# Refining a helical minibinder against an HK97 gp10 family phage protein

The binder covered a surface of helices and strands on its target, a bacterial-source phage protein of the HK97 gp10 family (possibly one domain of it). The surface mixed nonpolar side chains with many charged ones, and the 70-residue binder met it with two helices. All structures and binding effects described here were computed, and none was measured.

Target sequence: MKAIDQSLENLLDLNGERIVIDESLGLWVKFEVIKTSNRHQGIKYSLTLHDKSKKRIMGFDNSHEIEYGAKRGVRPERTFDHWHYDENDKGRPYHYINPGQLLEDFWKEVDKRVEALKESK

Starting binder: QRRRRFRIRAIIYTLMMYARERVKESGDPDEVRRRIEDFLERNGLMDDPEVREAFEEDFEELVREIEENQ

The two are predicted to dock like this:
């Protein structure tokens, strides 16, 4: 069984899906994933968490290059993959490994953000 | 219909990845099961027997895998 192949197909099949994860806090996630030859990973992705005002409050994405640490010897493949801790975060490098790890990492950050919101009321 | 079925499986798949982290953290699979069922209901999916069957099968496998790795 090749779990990696199934993970890629599952990630691609999420494209365009939105999932409500907490109605009282107004939290929902959005998946945008397409096949492309323009990235080393073979996909262009944006996995995002939103609140009731529809602003993105966290996300993982490789749709554009960021300048985090670029002046300090940036590794080209990693400067496209990045993530945002909150809506004001300009982005920080993300080390993409595979589709399954991407989804796992995304959900871990969703959990952290949801728990932080519950603690702040 | 075939595209819808693939979408359903992908949604269940990613929700199980979310559930895995929660079961490991809480140690309470019944609470997590109810949370995922709530997600499915709020997204209009619990009325679909294919969704319910896929969820039940995948969630049971998830719990078994976690217990085997403890």
């Amino acid at each position: 069984m090749k779990a990696i192949d199934q993970s890629l197909e599952n990630l691609l099949d999420l494209n365009g899906e939105r999932i409500v994860i907490d109605e009282s806090l107004g939290l929902w996630v959005k998946f945008e994933v397409i096949k492309t030859s323009n990235r080393h990973q073979g996909i262009k992705y944006s996995l995002t968490l939103h609140d009731k005002s529809k602003k993105r409050i966290m996300g993982f994405d490789n749709s554009h290059e960021i300048e985090y640490g670029a002046k300090r010897g940036v590794r080209p493949e990693r400067t496209f993959d990045h993530w945002h801790y909150d809506e004001n975060d300009k982005g920080r490098p993300y080390h993409y490994i595979n589709p399954g790890q991407l989804l796992e990492d995304f959900w871990k950050e969703v959990d952290k953000r949801v728990e932080a919101l519950k603690e702040s009321k | 219909q075939r595209r819808r079925r693939f979408r359903i499986r992908a949604i269940i798949y990613t929700l199980m990845m979310y559930a895995r982290e929660r079961v490991k953290e809480s140690g309470d699979p019944d609470e997590v099961r109810r949370r995922i069922e709530d997600f499915l209901e709020r997204n209009g999916l619990m009325d679909d027997p294919e969704v319910r069957e896929a969820f039940e099968e995948d969630f049971e496998e998830l719990v078994r895998e976690i217990e085997e790795n403890q």

The binder's first helix lay across the target's helices, from Ser7 to Leu14 and from Gly100 to Asp111, and reached its strand residue Glu17. The second helix met the target's Ile19 to Glu23. Every substitution below was in the binder, and each candidate was built on the best design so far and compared with it.

## Candidate 1

Changing isoleucine 11 to valine and tyrosine 18 to lysine seemed to hurt predicted binding. In the first helix, Ile11 had rested against the target's Glu17, and Tyr18 against its Trp107 and Asp111. The candidate could not be placed reliably, so its contacts were unknown and neither substitution could be singled out.

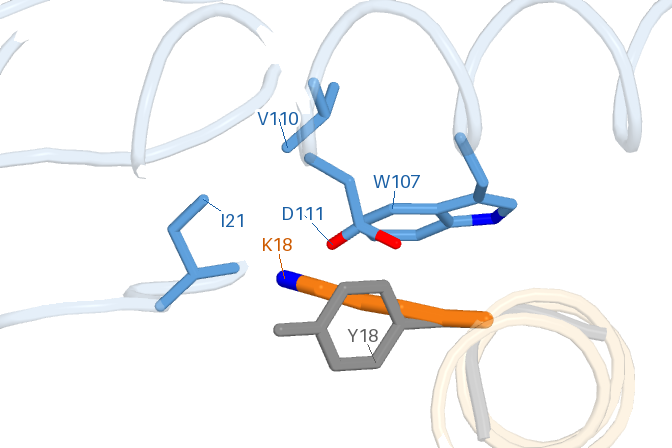
Tyrosine 18 to lysine, overlaid on the earlier pose near target Trp107 and Asp111, with the old side chain gray, the new one orange and target residues blue. Each close-up shows one of several predicted models, with close polar atoms joined by dashes; the text counts only contacts that most of the models share.

## Candidate 2

Applied to the starting design, asparagine 43 to histidine disfavored binding in the model. Asn43, in the second helix, had touched the target's Ile19 and Val20 and hydrogen-bonded to the Val20 backbone. The new pose was uncertain, but a bulkier ring may have been unable to replace an amide so well suited to pairing with a strand.

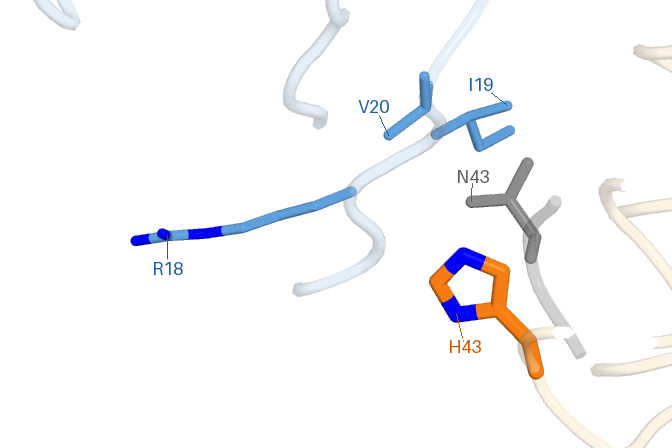
Asparagine 43 to histidine, beside target Arg18, Ile19 and Val20.

## Candidate 3

With methionine 17 changed to isoleucine, the predicted interaction was reinforced. This first-helix position kept the target's Leu103 and Glu104 as neighbors and exchanged Gly100 for Trp107. The branched side chain probably fitted the nonpolar patch more snugly. The binder's Thr14 also reached target Leu103, and its Arg22 formed a salt bridge with Asp111. Ile17 was carried forward.

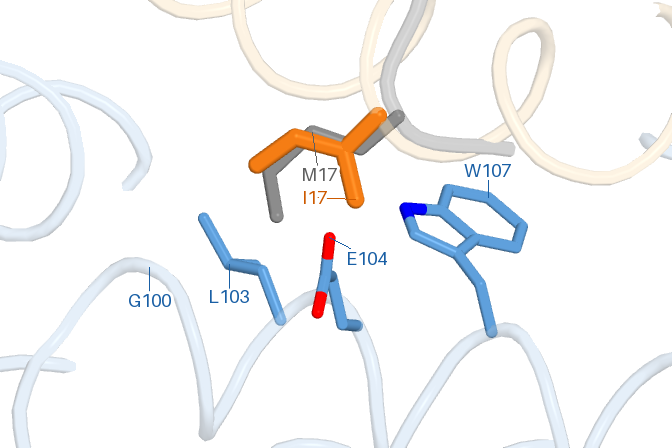
Methionine 17 to isoleucine, among target Gly100, Leu103, Glu104 and Trp107.

## Candidate 4

Tyrosine 18 to methionine, with arginine 35 to glutamine, seemed not to matter for computed binding. In this background Tyr18 touched only the target's Trp107, as did methionine. Neither residue at position 35, in the second helix, made a lasting contact. The pair was not kept.

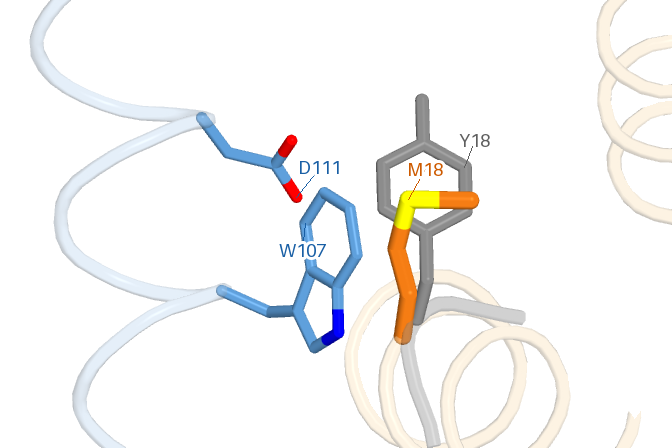
Tyrosine 18 to methionine, near target Trp107 and Asp111.

## Candidate 5

Introduced into the best design so far, tyrosine 13 to serine was predicted to disfavor binding. Tyr13, in the first helix, had lain against the target's Ser7, Asn10 and Leu103 and hydrogen-bonded to Ser7. Serine only grazed Asn10, and the binder's Thr14 lost touch with Leu103. The small side chain probably left this patch too exposed.

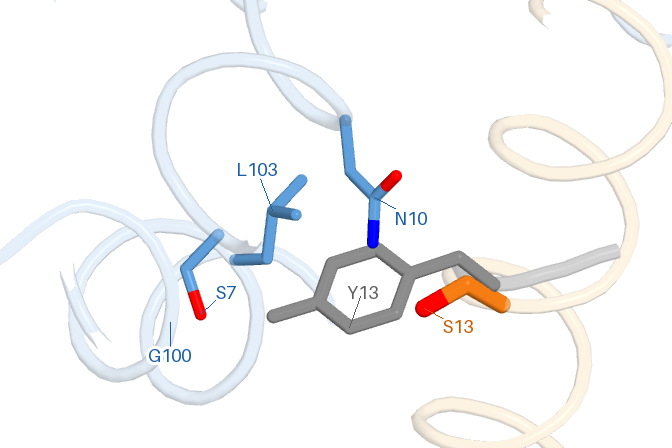
Tyrosine 13 to serine, facing target Ser7, Asn10 and Leu103.

## Candidate 6

Changing arginine 7 to lysine and glutamate 21 to leucine reinforced the modelled interaction. Both sat in the first helix. Lys7 kept the salt bridge with the target's Glu17 and added hydrogen bonds to the backbone of its Asp13 and Asn15. Leu21 removed a negative charge near target Glu104 and settled against that residue, Trp107 and Lys108.

The binder's Leu15 also gained contact with target Trp107, Tyr18 with Asp111, and Arg42 with Glu23. Either substitution could have helped, and both were carried forward.

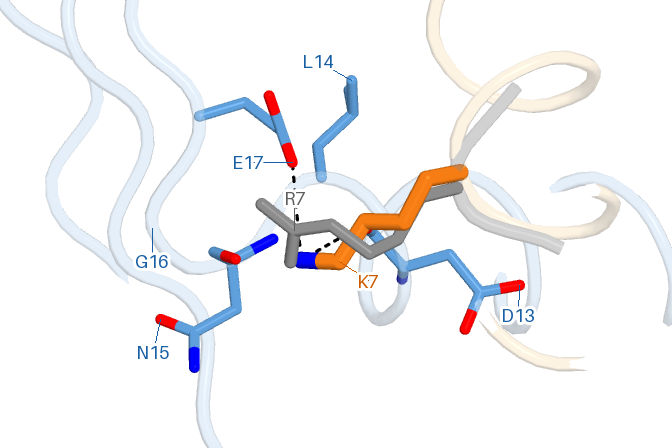
Arginine 7 to lysine, beside target Asp13, Asn15 and Glu17.

## Candidate 7

Tyrosine 13 to phenylalanine seemed to make no difference to predicted binding. The ring still covered the target's Ser7, Asn10 and Leu103, while the hydrogen bond to Ser7 disappeared. The hydroxyl therefore appeared dispensable, although Tyr13 stayed in place.

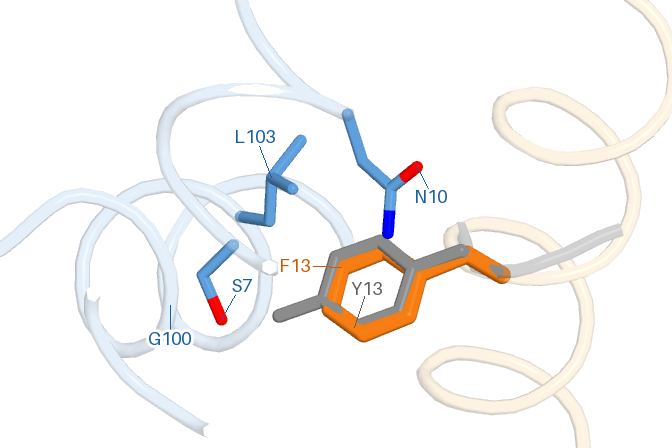
Tyrosine 13 to phenylalanine, facing target Ser7, Asn10 and Leu103.

## Candidate 8

Applied alone to the best design so far, tyrosine 18 to methionine disfavored computed binding. Methionine kept the target's Trp107 but lost Asp111. The binder's Leu15 also parted from Trp107, and its Arg42 and Asn43 lost close contact with target Glu23 and Val20, respectively. Unlike in candidate 4, the tyrosine here reached Asp111, so there may have been more to lose.

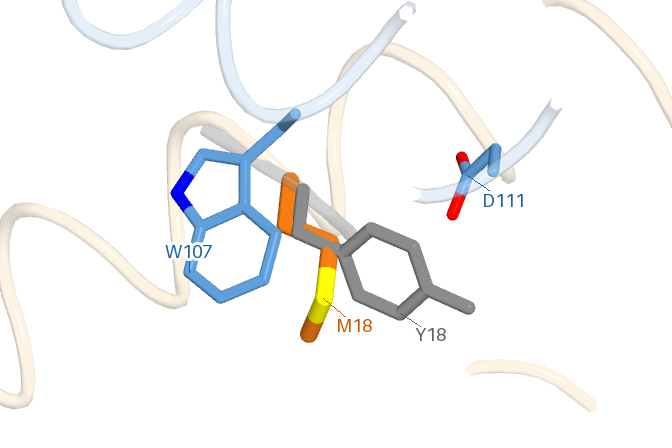
Tyrosine 18 to methionine, beside target Trp107 and Asp111.

## Candidate 9

Owing to leucine 15 to isoleucine and tyrosine 18 to glutamine, the predicted interaction was severely undermined. Ile15, in the first helix, no longer reached the target's Trp107. Gln18 still touched it and hydrogen-bonded to Asp111. The second helix gained contacts with target Ile19 and the Ile21 backbone, but its Arg42 lost the salt bridge to Glu23. Poorer coverage of the tryptophan was a plausible cause, though the blame could not be divided.

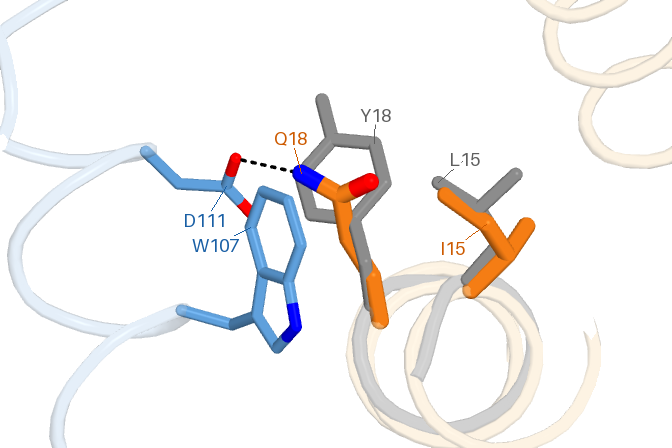
Leucine 15 to isoleucine and tyrosine 18 to glutamine, near target Trp107 and Asp111.

## Candidate 10

Tyrosine 13 to phenylalanine, together with arginine 22 to lysine, appeared not to affect modelled binding. Phe13 again gave up only the hydrogen bond to the target's Ser7. Lys22, in the first helix, preserved the salt bridge with target Asp111, suggesting that either positive side chain could serve. Neither was adopted.

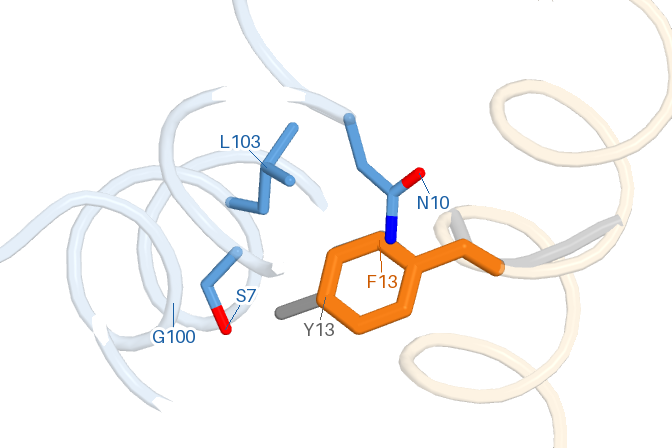
Tyrosine 13 to phenylalanine, near target Ser7, Asn10 and Leu103.

## Candidate 11

In the best design so far, tyrosine 13 to leucine was predicted to be binding-neutral. Leu13 merely brushed the target's Asn10, while the binder's Arg22 gained contact with Glu115. Serine had lost the same direct contacts and fared worse, so those contacts did not explain the difference. Nonpolar bulk may have been enough here. Tyr13 was retained.

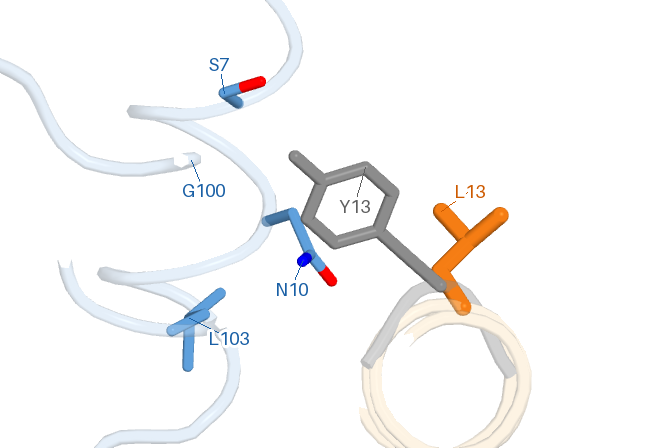
Tyrosine 13 to leucine, opposite target Ser7, Asn10 and Leu103.

## Candidate 12

With threonine 14 changed to leucine and arginine 35 to alanine, the computed interaction was undermined. Thr14, in the first helix, had touched the target's Leu14 and Leu103 and hydrogen-bonded to Trp107. Its replacement reached target Phe31 and Trp107 without those bonds, and the binder's Leu15, Tyr18 and Leu21 all lost contacts around Trp107 and Asp111.

Ala35 removed a positive charge near target Lys118, and the second helix gained contacts with Ile19 and Ile21. Crowding at binder position 14 looked the likelier cause, but was not tested separately.

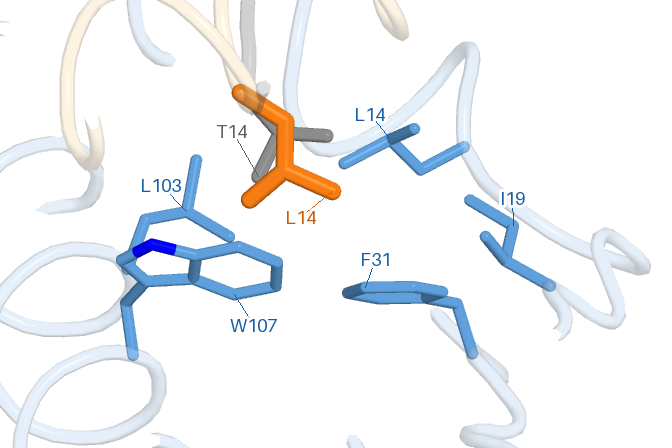
Threonine 14 to leucine, among target Leu14, Phe31, Leu103 and Trp107.

## Candidate 13

Isoleucine 17 to asparagine, with arginine 42 to asparagine, seemed to hurt binding in the prediction. The polar Asn17 hardly reached the target's Leu103 and Trp107, and the binder's Leu21 lost Glu104. In the second helix, Asn42 touched target Val20 but gave up the salt bridge to Glu23. Either the lost nonpolar contact or the lost charge pair could have been responsible.

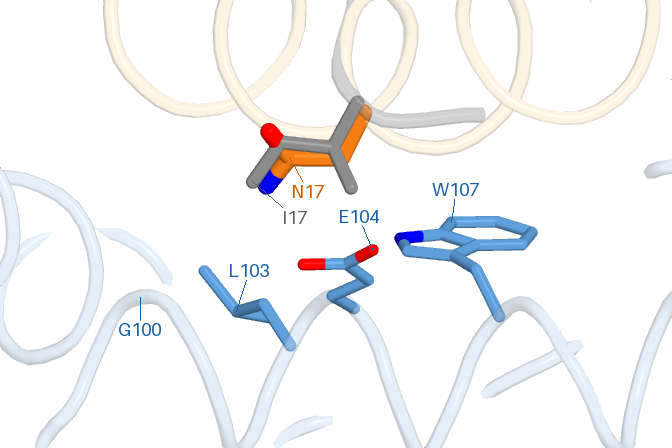
Isoleucine 17 to asparagine, near target Leu103, Glu104 and Trp107.

## Candidate 14

Applied to the best design so far, phenylalanine 39 to leucine favored predicted binding. Both side chains reached from the second helix to the target's Ile21. The binder's Arg22 gained contact with target Glu115, while Leu21 and Arg42 drew back from Glu104 and Glu23, respectively. These shifts did not clearly explain the gain, though the smaller leucine may have let the helix seat more easily. Leu39 was carried forward.

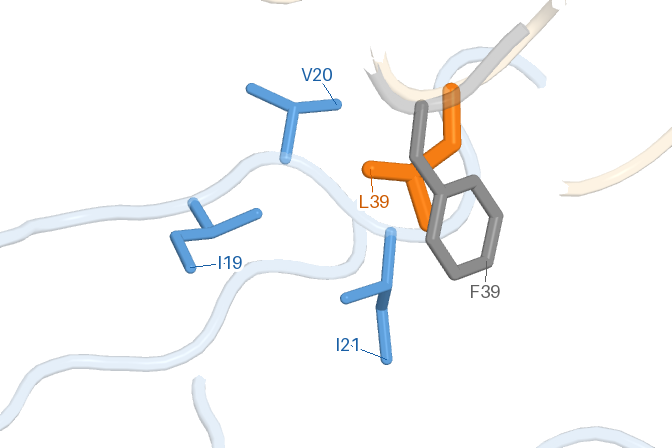
Phenylalanine 39 to leucine, beside target Ile19, Val20 and Ile21.

## Candidate 15

Alanine 10 to valine, combined with tyrosine 18 to threonine, seemed to hurt modelled binding badly. Ala10, in the first helix, had nestled against the target's Asn10, Asp13 and Leu14. Valine lost Asn10, and the binder's nearby Lys7 and Tyr13 lost their hydrogen bonds, as though the helix had been pushed outward. Thr18 touched target Trp107 and hydrogen-bonded to Asp111, but lacked the broad ring. Both substitutions may have contributed.

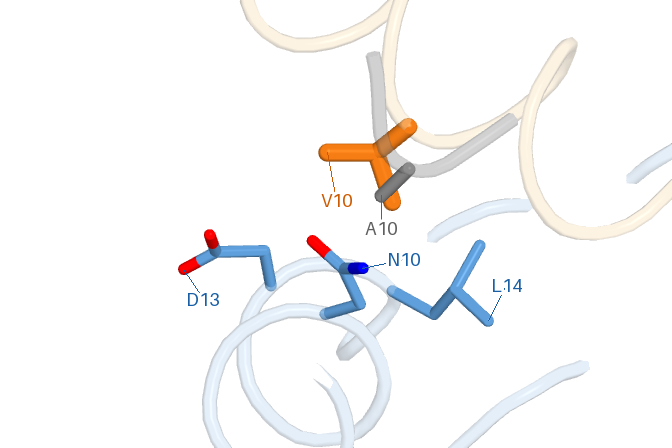
Alanine 10 to valine, against target Asn10, Asp13 and Leu14.

## Candidate 16

Changing phenylalanine 6 to alanine left the best design so far about even in predicted binding. Both side chains, early in the first helix, only skimmed the target's Asp13, so the ring apparently offered little. The binder's Arg42 regained close contact with target Glu23, but the substitution was not kept.

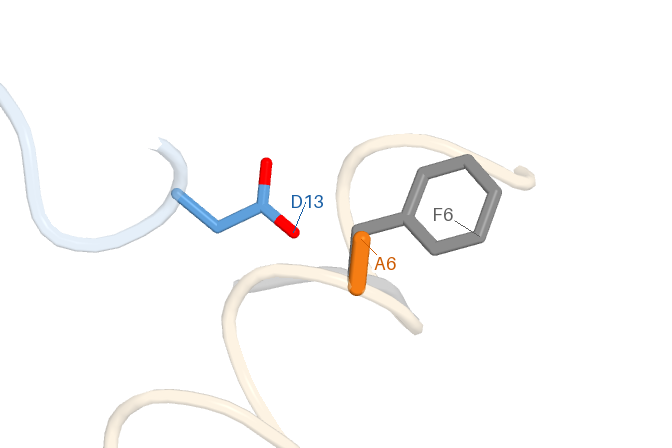
Phenylalanine 6 to alanine, near target Asp13.

## Candidate 17

Because of leucine 15 to histidine, the computed interaction was greatly undermined. His15 touched the target's Ile19 instead of Trp107. The binder's Arg22 lost close contact with target Glu115, and Arg35 lost its salt bridge to it. New contacts from Tyr18 to target Asp111 and from Leu21 to Glu104 did not compensate. As with isoleucine in candidate 9, losing this leucine's fit against the tryptophan appeared costly.

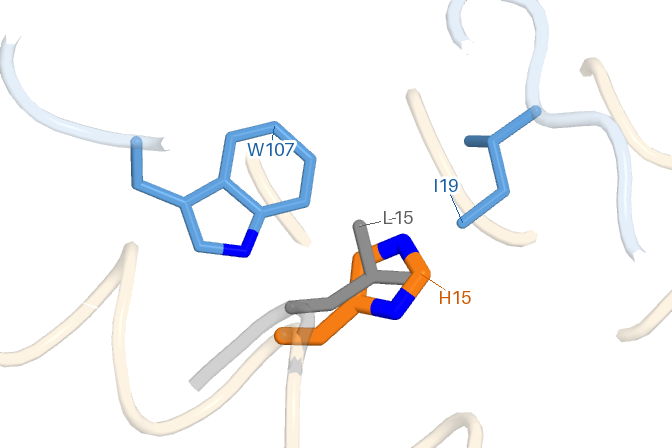
Leucine 15 to histidine, near target Ile19 and Trp107.

## The final design and what this target wants

The best design overall was candidate 14, which carried Lys7, Ile17, Leu21 and Leu39. Its predicted binding was far better than that of the starting design, and its interface was modelled with confidence.

Final binder: QRRRRFKIRAIIYTLMIYARLRVKESGDPDEVRRRIEDLLERNGLMDDPEVREAFEEDFEELVREIEENQ

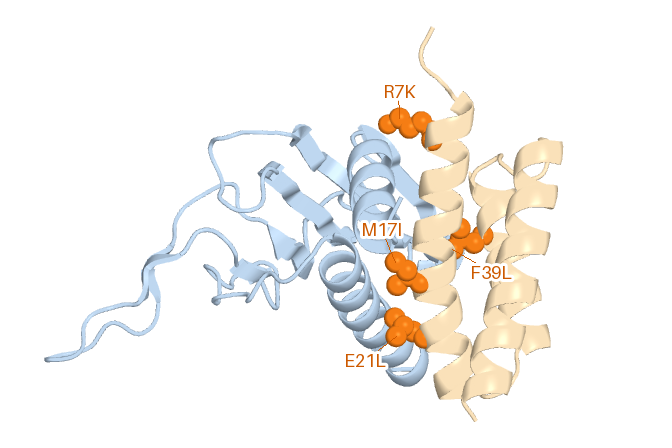
The final complex, with the target pale blue, the binder pale orange and side chains that differ from the start as orange spheres.

The predictions favored surrounding the target's Trp107 with the binder's Leu15, Ile17, Tyr18 and Leu21, with Thr14 hydrogen-bonding to it. Binder position 13 accepted tyrosine, phenylalanine or leucine, and position 6 did not need its ring. Along the target's strand, the models preferred leucine at binder position 39 and asparagine at 43.

The favored design also set positive side chains against the target's acidic ones: Lys7 with Glu17, Arg9 with Asp13, Arg22 with Asp111 and Glu115, Arg35 with Glu115, and Arg42 with Glu23. Few of these pairs were probed, and none alone.

The predictions argued against serine at binder position 13, histidine at 15 or 43, and methionine at 18 once tyrosine reached target Asp111. Less certainly, because these were changed in pairs, they discouraged larger side chains at 10 and 14, isoleucine at 15, polar replacements at 17 and 18, and a negative charge at 21 facing the target's Glu104.